# Fitting a nanobody to the strands and loops of a cupin

The surface this nanobody covers is a patch of strands and loops on a cupin from Pseudomonadota. The strands offer nonpolar methionine, leucine, valine and isoleucine side chains, along with a lysine and glutamines. The loops add proline rings, a histidine and backbone groups available for hydrogen bonding.

Target sequence: MALDHAQPLDIINVQPLAGKLQDVKTHSLLKTGKLQLMRLVLAADQSVPEHQVPGEITIQCLEGQAVVSTPGLSRTLGAGELMALSGGEPHALKATTAASLLVTILLNP

Starting nanobody: QLQLVESGGGLVQAGGSMRLSCAASGSHDSFTEGWHRQAPGKQRELVAAIMDDNAYYDDSVKGRFTISRDNTKNTVYLQMNSLKVEDTAVYYCARLVDEGLRFVMYWGQGTQVTVSS

The two are predicted to dock like this:
């Protein structure tokens, strides 16, 4: 993207990218002092290795399908489904199909 | 290519303090940075994580350890106070980085912290 993040009060489009999905890379949509929104774009079979984020997060599948794994639990998210994770919860992701997901991150300045 | 170098480890008496540093070579954007530790015979565990100014601490170190970042030096610190023998471990820094088509976790080589009674 050639432009910076959306500003407060801007409308952010989070509809499925569909045929354009392969042309879009992971990017931030909005970042304020307390909140970050990003669209995570994964090709089929692409993974994000196990990691932790300090703040609480939500991971919402916008299109396609992805598995979210935590210690002792794996859950599959399809379009329209969302999972919340506490701060510091270890997690990994694997797209079983090409997917995009909306990730909301609570920042605590 | 990103390289992470830990420093500041060593021997300290229980109740003492120590500061670990993790310097990164090169410029990069990371999503999250953290410190992990591995005691003999145990699995590596998260100690603290930082994203921007938001910090998370494992319950075992809350109130004693502080993670911070100096962006001008591209360095992440772990200030460890009121050290206990059970804090003895090899400490590793880590960063999760988006490299375009993949996400990569980079790890330092580790620095030994030994807390004597």
């Amino acid at each position: 993207m050639a432009l910076d993040h959306a500003q407060p009060l801007d409308i952010i489009n989070v509809q499925p990218l569909a045929g354009k999905l392969q042309d879009v890379k992971t990017h931030s949509l909005l970042k304020t002092g307390k909140l970050q929104l990003m669209r995570l774009v994964l090709a089929a079979d692409q993974s994000v290795p196990e990691h932790q984020v300090p703040g609480e997060i939500t991971i919402q599948c916008l299109e396609g399908q992805a598995v979210v794994s935590t210690p002792g639990l794996s859950r599959t998210l399809g379009a329209g489904e969302l999972m919340a994770l506490s701060g510091g919860e270890p997690h990994a992701l694997k797209a079983t199909t090409a997917a995009s997901l909306l990730v909301t991150i609570l920042l605590n300045p | 290519q990103l390289q992470l170098v830990e420093s500041g480890g060593g021997l300290v008496q229980a109740g003492g303090s120590m500061r670990l540093s993790c310097a990164a070579s090169g410029s990069h954007d990371s999503f999250t940075e953290g410190w992990h530790r591995q005691a003999p015979g145990k699995q590596r565990e998260l100690v603290a994580a930082i994203m921007d100014d938001n910090a998370y601490y494992d319950d075992s170190v809350k109130g004693r350890f502080t993670i911070s970042r100096d962006n001008t030096k591209n360095t992440v610190y772990l200030q460890m106070n009121s050290l206990k023998v059970e804090d003895t471990a090899v400490y590793y820094c880590a960063r999760l980085v988006d490299e375009g088509l993949r996400f990569v976790m980079y790890w330092g080589q580790g620095t030994q912290v030994t807390v004597s009674s």

All structures and outcomes here are computed predictions, and none has been checked by experiment. Numbering is sequential along each chain and follows no antibody scheme.

Of the binder's three recognition loops, CDR1 meets target Met38 and Gln52, CDR2 surrounds target Pro54, and CDR3 reaches from target Thr26 to His51. Each design is made from the running best, initially the starting nanobody, and compared with it. All changes are in the binder.

## 1. p.Asp53Gly

Q: Would dropping p.Asp53Gly from the panel mean missing a better predicted binder?

A: No, it is predicted to bind about the same. Binder Asp53 in CDR2 only grazes target Asn108, and glycine makes no lasting contact, so the acidic side chain seems to contribute little. Binder Leu96 also picks up target Val48, without evident benefit. The starting nanobody remains the running best.

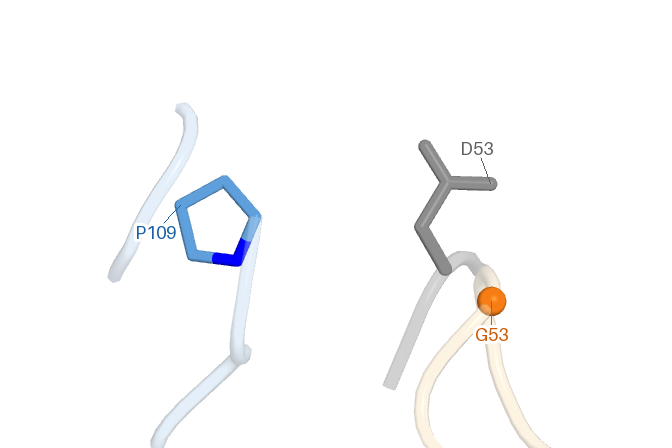
The p.Asp53Gly change near target Pro109, with the old side chain gray, the new one orange and target residues blue, as in all close-ups. These views use one predicted model apiece and draw its polar contacts as dashes; the description keeps to bonds found in a majority of the models.

## 2. p.Phe103Gln

Q: I'm curious: is p.Phe103Gln expected to hold the target more firmly than the running best does?

A: No, far less firmly in the prediction. Binder Phe103 in CDR3 rests against target Thr26, Leu40 and Val48, whereas the glutamine variant cannot be placed reliably. A polar amide is probably a poor substitute for a broad ring on this largely nonpolar patch. Phenylalanine stays.

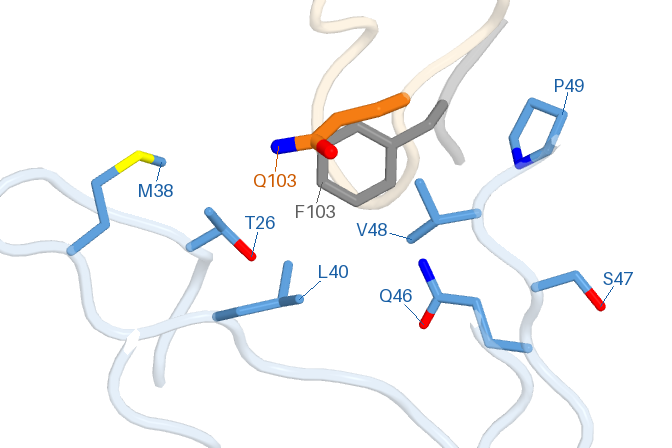
The p.Phe103Gln change with target residues including Thr26, Leu40 and Val48.

## 3. p.Arg102Lys + p.Phe103Ile

Q: How does p.Arg102Lys + p.Phe103Ile rate for predicted binding?

A: Very harmful, most likely. Binder Arg102 only brushes target Gln46, and lysine keeps its charge. Suspicion therefore falls on isoleucine, which may not cover target Thr26, Leu40 and Val48 as the ring does, although this design does not separate the changes. No convincing complex emerges, and neither is kept.

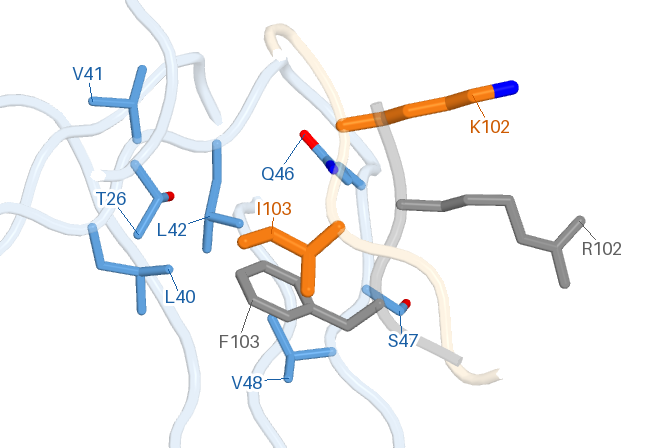
The p.Arg102Lys + p.Phe103Ile changes near target Thr26, Leu40, Gln46 and Val48.

## 4. p.Ala55Ile + p.Phe103Val

Q: Is the p.Ala55Ile + p.Phe103Val variant predicted to hold onto the target as well as before?

A: No, it is expected to hold on far less well. Isoleucine adds bulk where binder Ala55 skims target Pro54, while valine offers less reach than phenylalanine toward target Thr26, Leu40 and Val48. The binder's placement becomes uncertain, and either change could be responsible. Both are left behind.

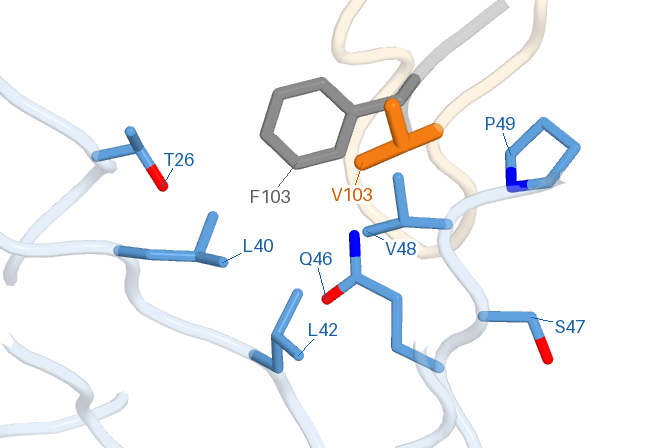
The p.Phe103Val change near target Thr26, Leu40 and Val48.

## 5. p.Asp98Gly + p.Phe103Val

Q: What would you predict p.Asp98Gly + p.Phe103Val does to target engagement?

A: Weaker engagement is predicted. The design removes binder Asp98, which lightly touches target Thr26, along with the ring of binder Phe103, and it finds no dependable position on the target. Neither change is kept. Every replacement of that phenylalanine has fared worse, suggesting that its size and flat face matter.

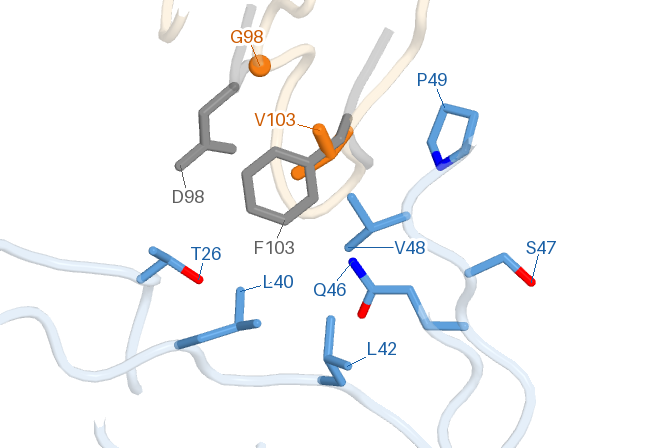
The p.Asp98Gly + p.Phe103Val changes near target Thr26, Leu40 and Val48.

## 6. p.Leu96Asp

Q: Would dropping p.Leu96Asp from the panel mean missing a better predicted binder?

A: No, drop it; predicted binding declines sharply. Binder Leu96 in CDR3 lies against the rings of target Pro49 and His51, and with aspartate no reliable arrangement is found. Burying a carboxylate strips away its water, a cost this site probably cannot repay.

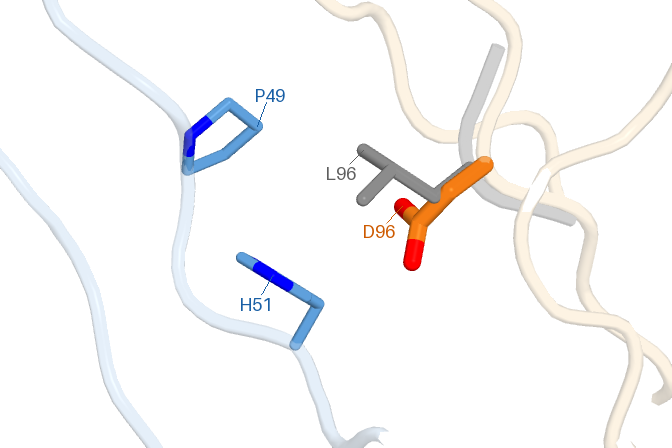
The p.Leu96Asp variant laid onto the earlier design's pose, beside target Pro49 and His51.

## 7. p.Asn54Val + p.Arg102Glu

Q: I'd appreciate your insight: does p.Asn54Val + p.Arg102Glu leave the modelled target more firmly bound?

A: No, about as firmly in the prediction. Binder Asn54 contacts target Pro54, Leu107 and Asn108 and hydrogen-bonds to the backbone of target Leu106; valine retains only target Leu107. Binder Glu102 just skirts target Gln46 and Ser47, perhaps explaining why reversing the charge is tolerated. New packing of binder Phe31, Asp52 and Leu96 against target Thr26, Lys31 and Val48, respectively, may offset the losses. The running best stands.

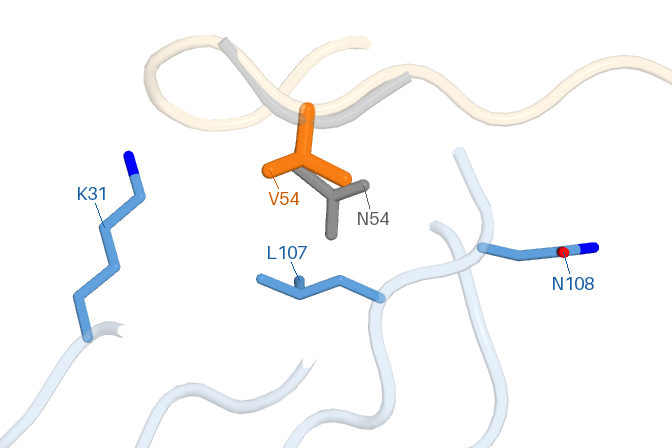
The p.Asn54Val change near target Lys31, Leu107 and Asn108, with the old binder laid onto the new pose.

## 8. p.Phe31Met + p.Leu96Val

Q: How does p.Phe31Met + p.Leu96Val rate for predicted binding?

A: Very harmful, most likely. Binder Phe31 in CDR1 leans on target Met38, and binder Leu96 on target Pro49 and His51. The replacements are nonpolar but smaller and may leave gaps, though the complex is too uncertain to show this or to apportion blame. Neither is kept.

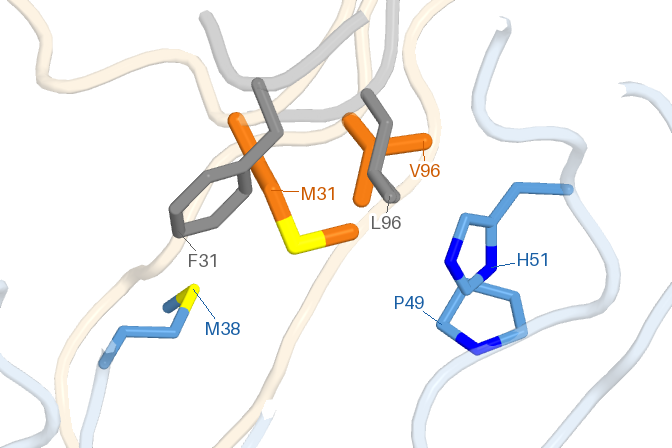
The p.Phe31Met + p.Leu96Val changes with target Met38, Pro49 and His51.

## 9. p.Ala55Thr + p.Leu96Phe

Q: Is the p.Ala55Thr + p.Leu96Phe variant predicted to hold onto the target as well as before?

A: Yes, and even better in the model. Binder Phe96 keeps leucine's contacts with target Pro49 and His51 and extends to target Val48, while binder Thr55, like alanine, only grazes target Pro54. Elsewhere, binder Thr32 gains target Val53 and binder Phe103 gains target Pro49, although the backbone of binder Leu101 loses its hydrogen bond to target Gln46. Fuller coverage by the ring is a plausible explanation, but neither change is tested alone. Both enter the new running best.

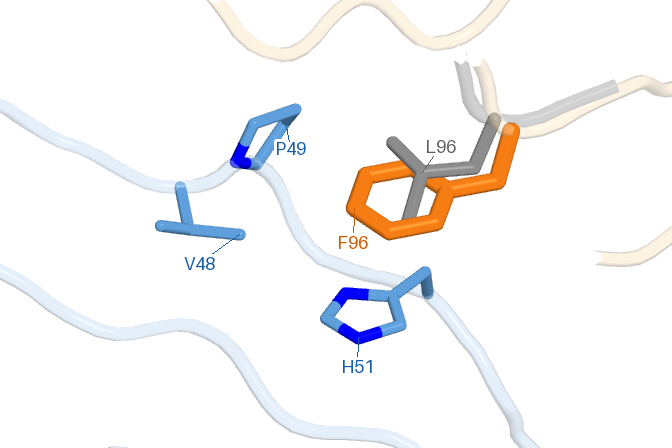
The p.Leu96Phe change with target Val48, Pro49 and His51.

## 10. p.Met51Tyr

Q: What would you predict p.Met51Tyr does to target engagement?

A: Much weaker engagement is predicted. Binder Met51 in CDR2 nestles against target Val53, Pro54 and Ile105. Tyrosine is bulkier and stiffer, but this variant yields no trustworthy structure, so the contacts do not explain the loss. The running best is unchanged.

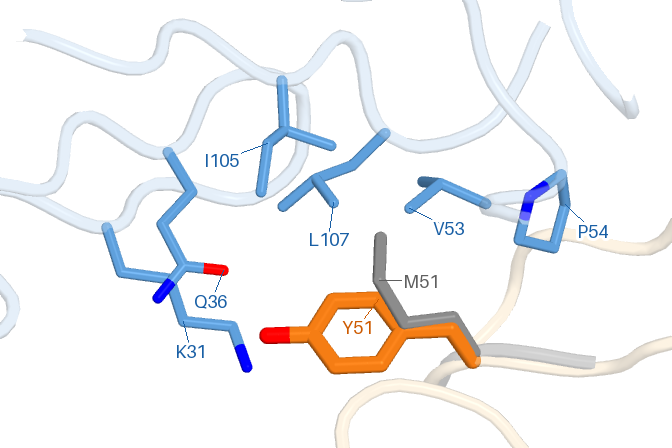
The p.Met51Tyr variant laid onto the earlier design's pose, near target Gln36, Val53, Pro54 and Ile105.

## 11. p.Gly100Trp

Q: Would dropping p.Gly100Trp from the panel mean missing a better predicted binder?

A: No, drop it; predicted binding declines. Binder Gly100 scarcely meets target Lys25, and the tryptophan variant has no well-defined placement. So faint a contact explains little. Glycine permits backbone angles that other residues resist, so the shape of CDR3 may be at stake.

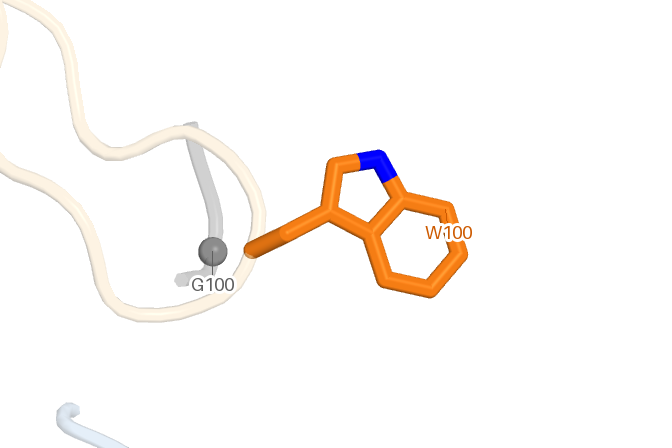
The p.Gly100Trp change, with no target residue close enough to be drawn.

## 12. p.Leu101Ile

Q: I'm curious: is p.Leu101Ile expected to hold the target more firmly than the running best does?

A: No, about as firmly in the prediction. Both isomers make only glancing contact with target Gln46, so moving the side chain's branch seems to matter little. Binder Thr32 adds a contact with target Pro54 to no clear effect. The change is not kept.

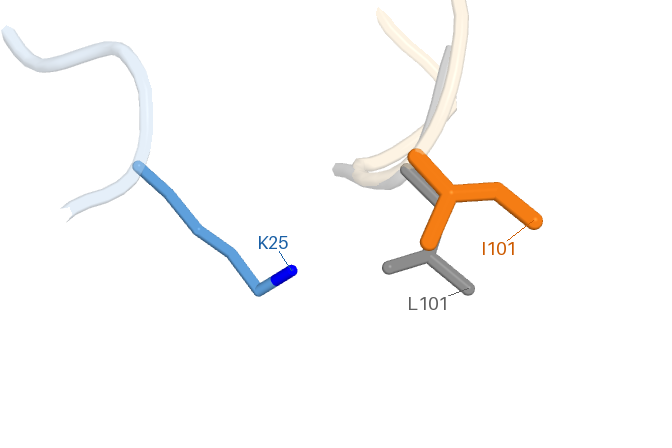
The p.Leu101Ile change near target Lys25.

## 13. p.Tyr56Ala + p.Phe96Gly

Q: How does p.Tyr56Ala + p.Phe96Gly rate for predicted binding?

A: Very harmful, most likely. Binder Tyr56 covers target Pro54, Gly87 and Gly88, and binder Phe96 covers target Val48, Pro49 and His51. Prolines and glycines offer good resting places for aromatic rings, and without these rings no credible complex is found. Either loss could be decisive, and both rings stay.

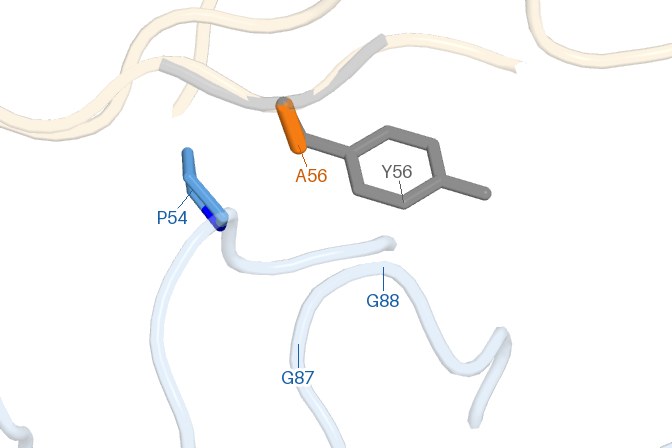
The p.Tyr56Ala change laid onto the earlier design's pose, beside target Pro54, Gly87 and Gly88.

## 14. p.Met51Tyr + p.Asp98Leu

Q: Is the p.Met51Tyr + p.Asp98Leu variant predicted to hold onto the target as well as before?

A: Yes, and even better in the model. Binder Tyr51 gives up target Val53, keeps Pro54 and Ile105, adds Leu107 and hydrogen-bonds to target Gln36. Binder Leu98 settles against target Thr26, which aspartate only brushed. Binder Leu101 now meets target Lys25 and regains its backbone hydrogen bond to target Gln46. Meanwhile, binder Asn54 trades target Asn108 for Pro109, and binder Phe103 loses target Pro49.

Tyrosine alone fares far worse in design 10, so leucine makes the difference between these designs, perhaps by steadying CDR3 against the threonine's methyl group. Whether tyrosine itself helps is unknown, since leucine is not tested alone. The pair becomes part of the running best.

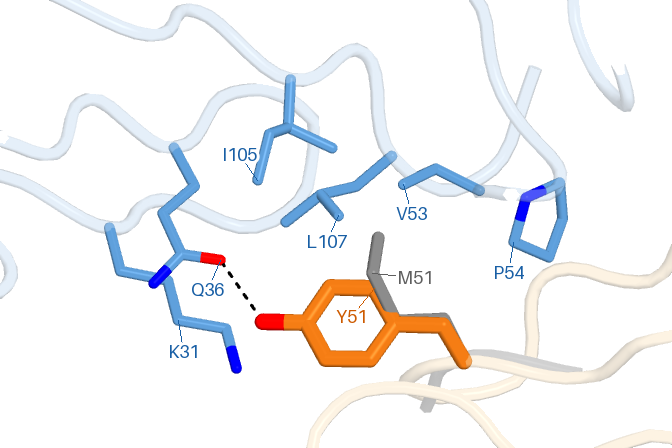
The p.Met51Tyr change near target Gln36, Pro54, Ile105 and Leu107.

## 15. p.Asn54Val

Q: What would you predict p.Asn54Val does to target engagement?

A: Probably no real change in modelled engagement. Valine keeps contact with target Pro54 and Leu107 but loses target Pro109 and the hydrogen bond to the backbone of target Leu106. That bond may be worth little more than the bonds to water it replaces. Asparagine stays.

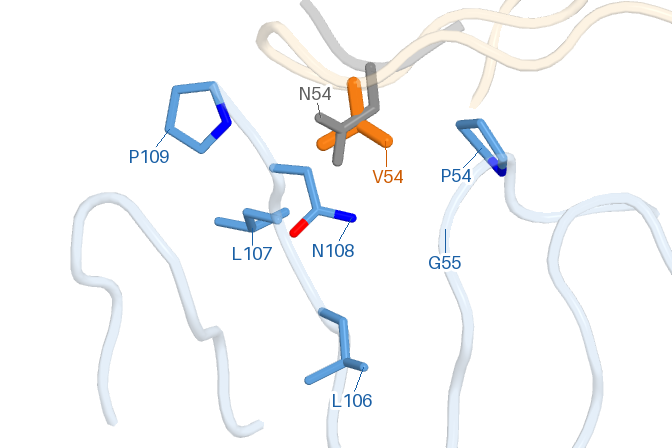
The p.Asn54Val change near target Pro54, Leu106, Leu107 and Pro109.

## 16. p.Tyr56Val + p.Phe96His

Q: Would dropping p.Tyr56Val + p.Phe96His from the panel mean missing a better predicted binder?

A: No, drop it; predicted binding declines sharply. Valine may be too short to span target Pro54, Gly87 and Gly88, and histidine brings a smaller, more polar ring to target Val48, Pro49 and His51. The binder cannot be positioned with confidence, and each change's share is unknown.

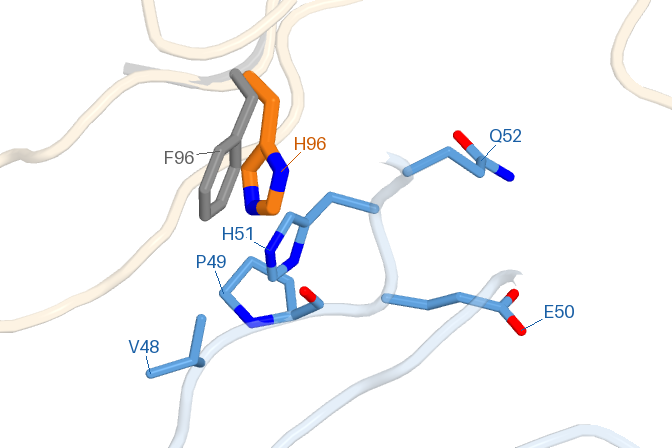
The p.Phe96His change laid onto the earlier design's pose, near target Val48, Pro49 and His51.

## 17. p.Leu101Gly

Q: I'd appreciate your insight: does p.Leu101Gly leave the modelled target more firmly bound?

A: Yes, more firmly in the prediction. Binder Leu101 rests on target Lys25 and hydrogen-bonds through its backbone to target Gln46, whereas glycine merely skims these residues and target Thr26. Binder Asn54 regains target Asn108 but loses Leu107 and Pro109. These contacts do not explain the gain; glycine may let CDR3 take a less strained shape. This design becomes the running best.

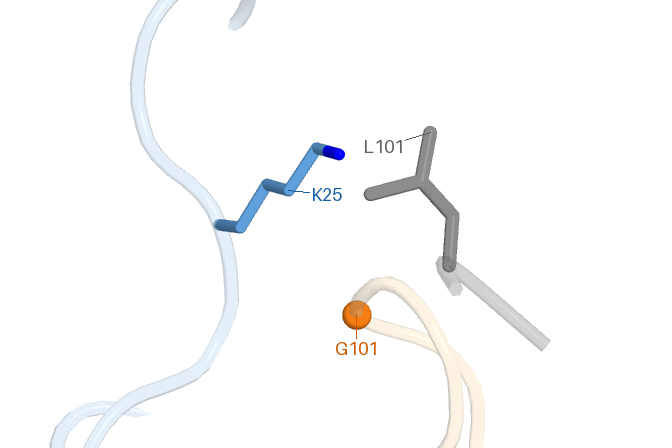
The p.Leu101Gly change near target Lys25.

## 18. p.Met105Leu

Q: How does p.Met105Leu rate for predicted binding?

A: Neutral, most likely. Binder Met105 touches target Pro49 and His51, and leucine retains only the proline. Binder Phe96 also covers that histidine, which may make the loss affordable. Methionine stays.

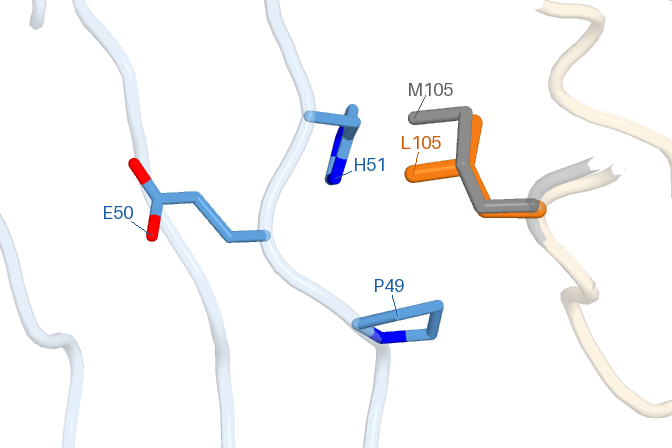
The p.Met105Leu change with target Pro49, Glu50 and His51.

## 19. p.Ser30Val + p.Asn54Val

Q: Is the p.Ser30Val + p.Asn54Val variant predicted to hold onto the target as well as before?

A: Yes, about as well in the model. Neither serine nor valine at binder position 30 makes lasting contact. Binder Val54 keeps target Pro54 and gains Leu107 and Pro109, possibly compensating for the loss of target Asn108 and the hydrogen bond to target Leu106. Neither change is kept.

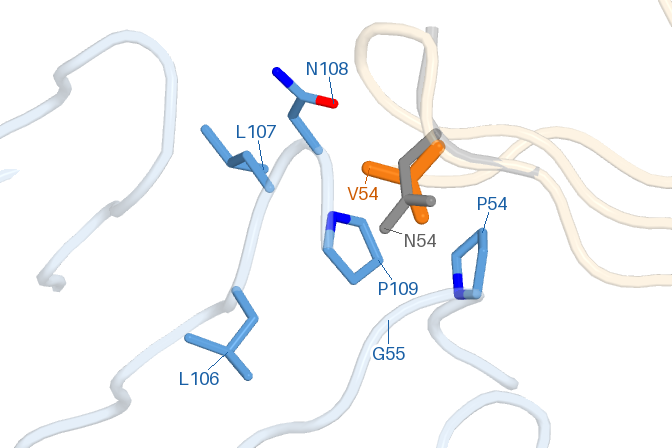
The p.Asn54Val change near target Pro54, Leu106, Leu107, Asn108 and Pro109.

## What this target wants from a binder

Design 17 is the overall best, carrying p.Met51Tyr + p.Ala55Thr + p.Leu96Phe + p.Asp98Leu + p.Leu101Gly. It is predicted to bind far better than the starting nanobody, with moderate confidence in the modelled interface.

Final sequence: QLQLVESGGGLVQAGGSMRLSCAASGSHDSFTEGWHRQAPGKQRELVAAIYDDNTYYDDSVKGRFTISRDNTKNTVYLQMNSLKVEDTAVYYCARFVLEGGRFVMYWGQGTQVTVSS

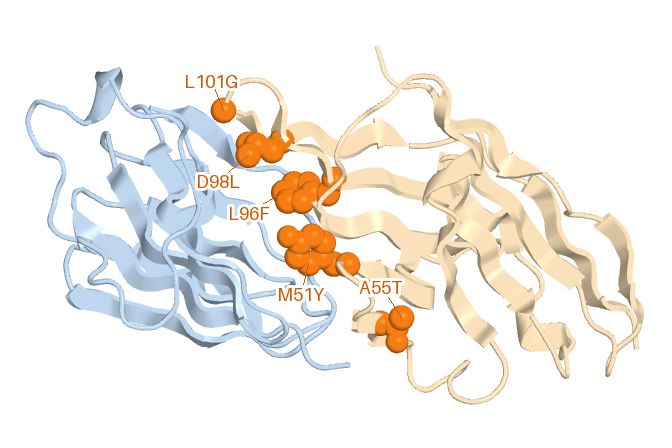
The whole final complex, with the target pale blue, the binder pale orange and side chains that differ from the start as orange spheres.

The predictions favor broad aromatic side chains at the heart of the interface: binder Phe103 over target Thr26, Leu40 and Val48, and binder Phe96 over target Val48, Pro49 and His51. Binder Tyr56 on target Pro54 and binder Phe31 on target Met38 also look worth keeping, although each is only replaced alongside position 96.

Around these rings, the predictions favor nonpolar binder Leu98 against target Thr26 and glycines at binder positions 100 and 101. Binder Tyr51, reaching target Gln36, does well only in the company of binder Leu98. The salt bridge from binder Asp52 to target Lys31 and the hydrogen bond from binder Thr32 to the backbone of target Gln52 persist, but their value is untested. Binder positions 30, 53, 54, 102 and 105 each tolerate a substitution with little predicted effect.

The predictions argue against a negative charge at binder position 96, tryptophan at 100, and smaller or more polar replacements for the rings at 96 and 103.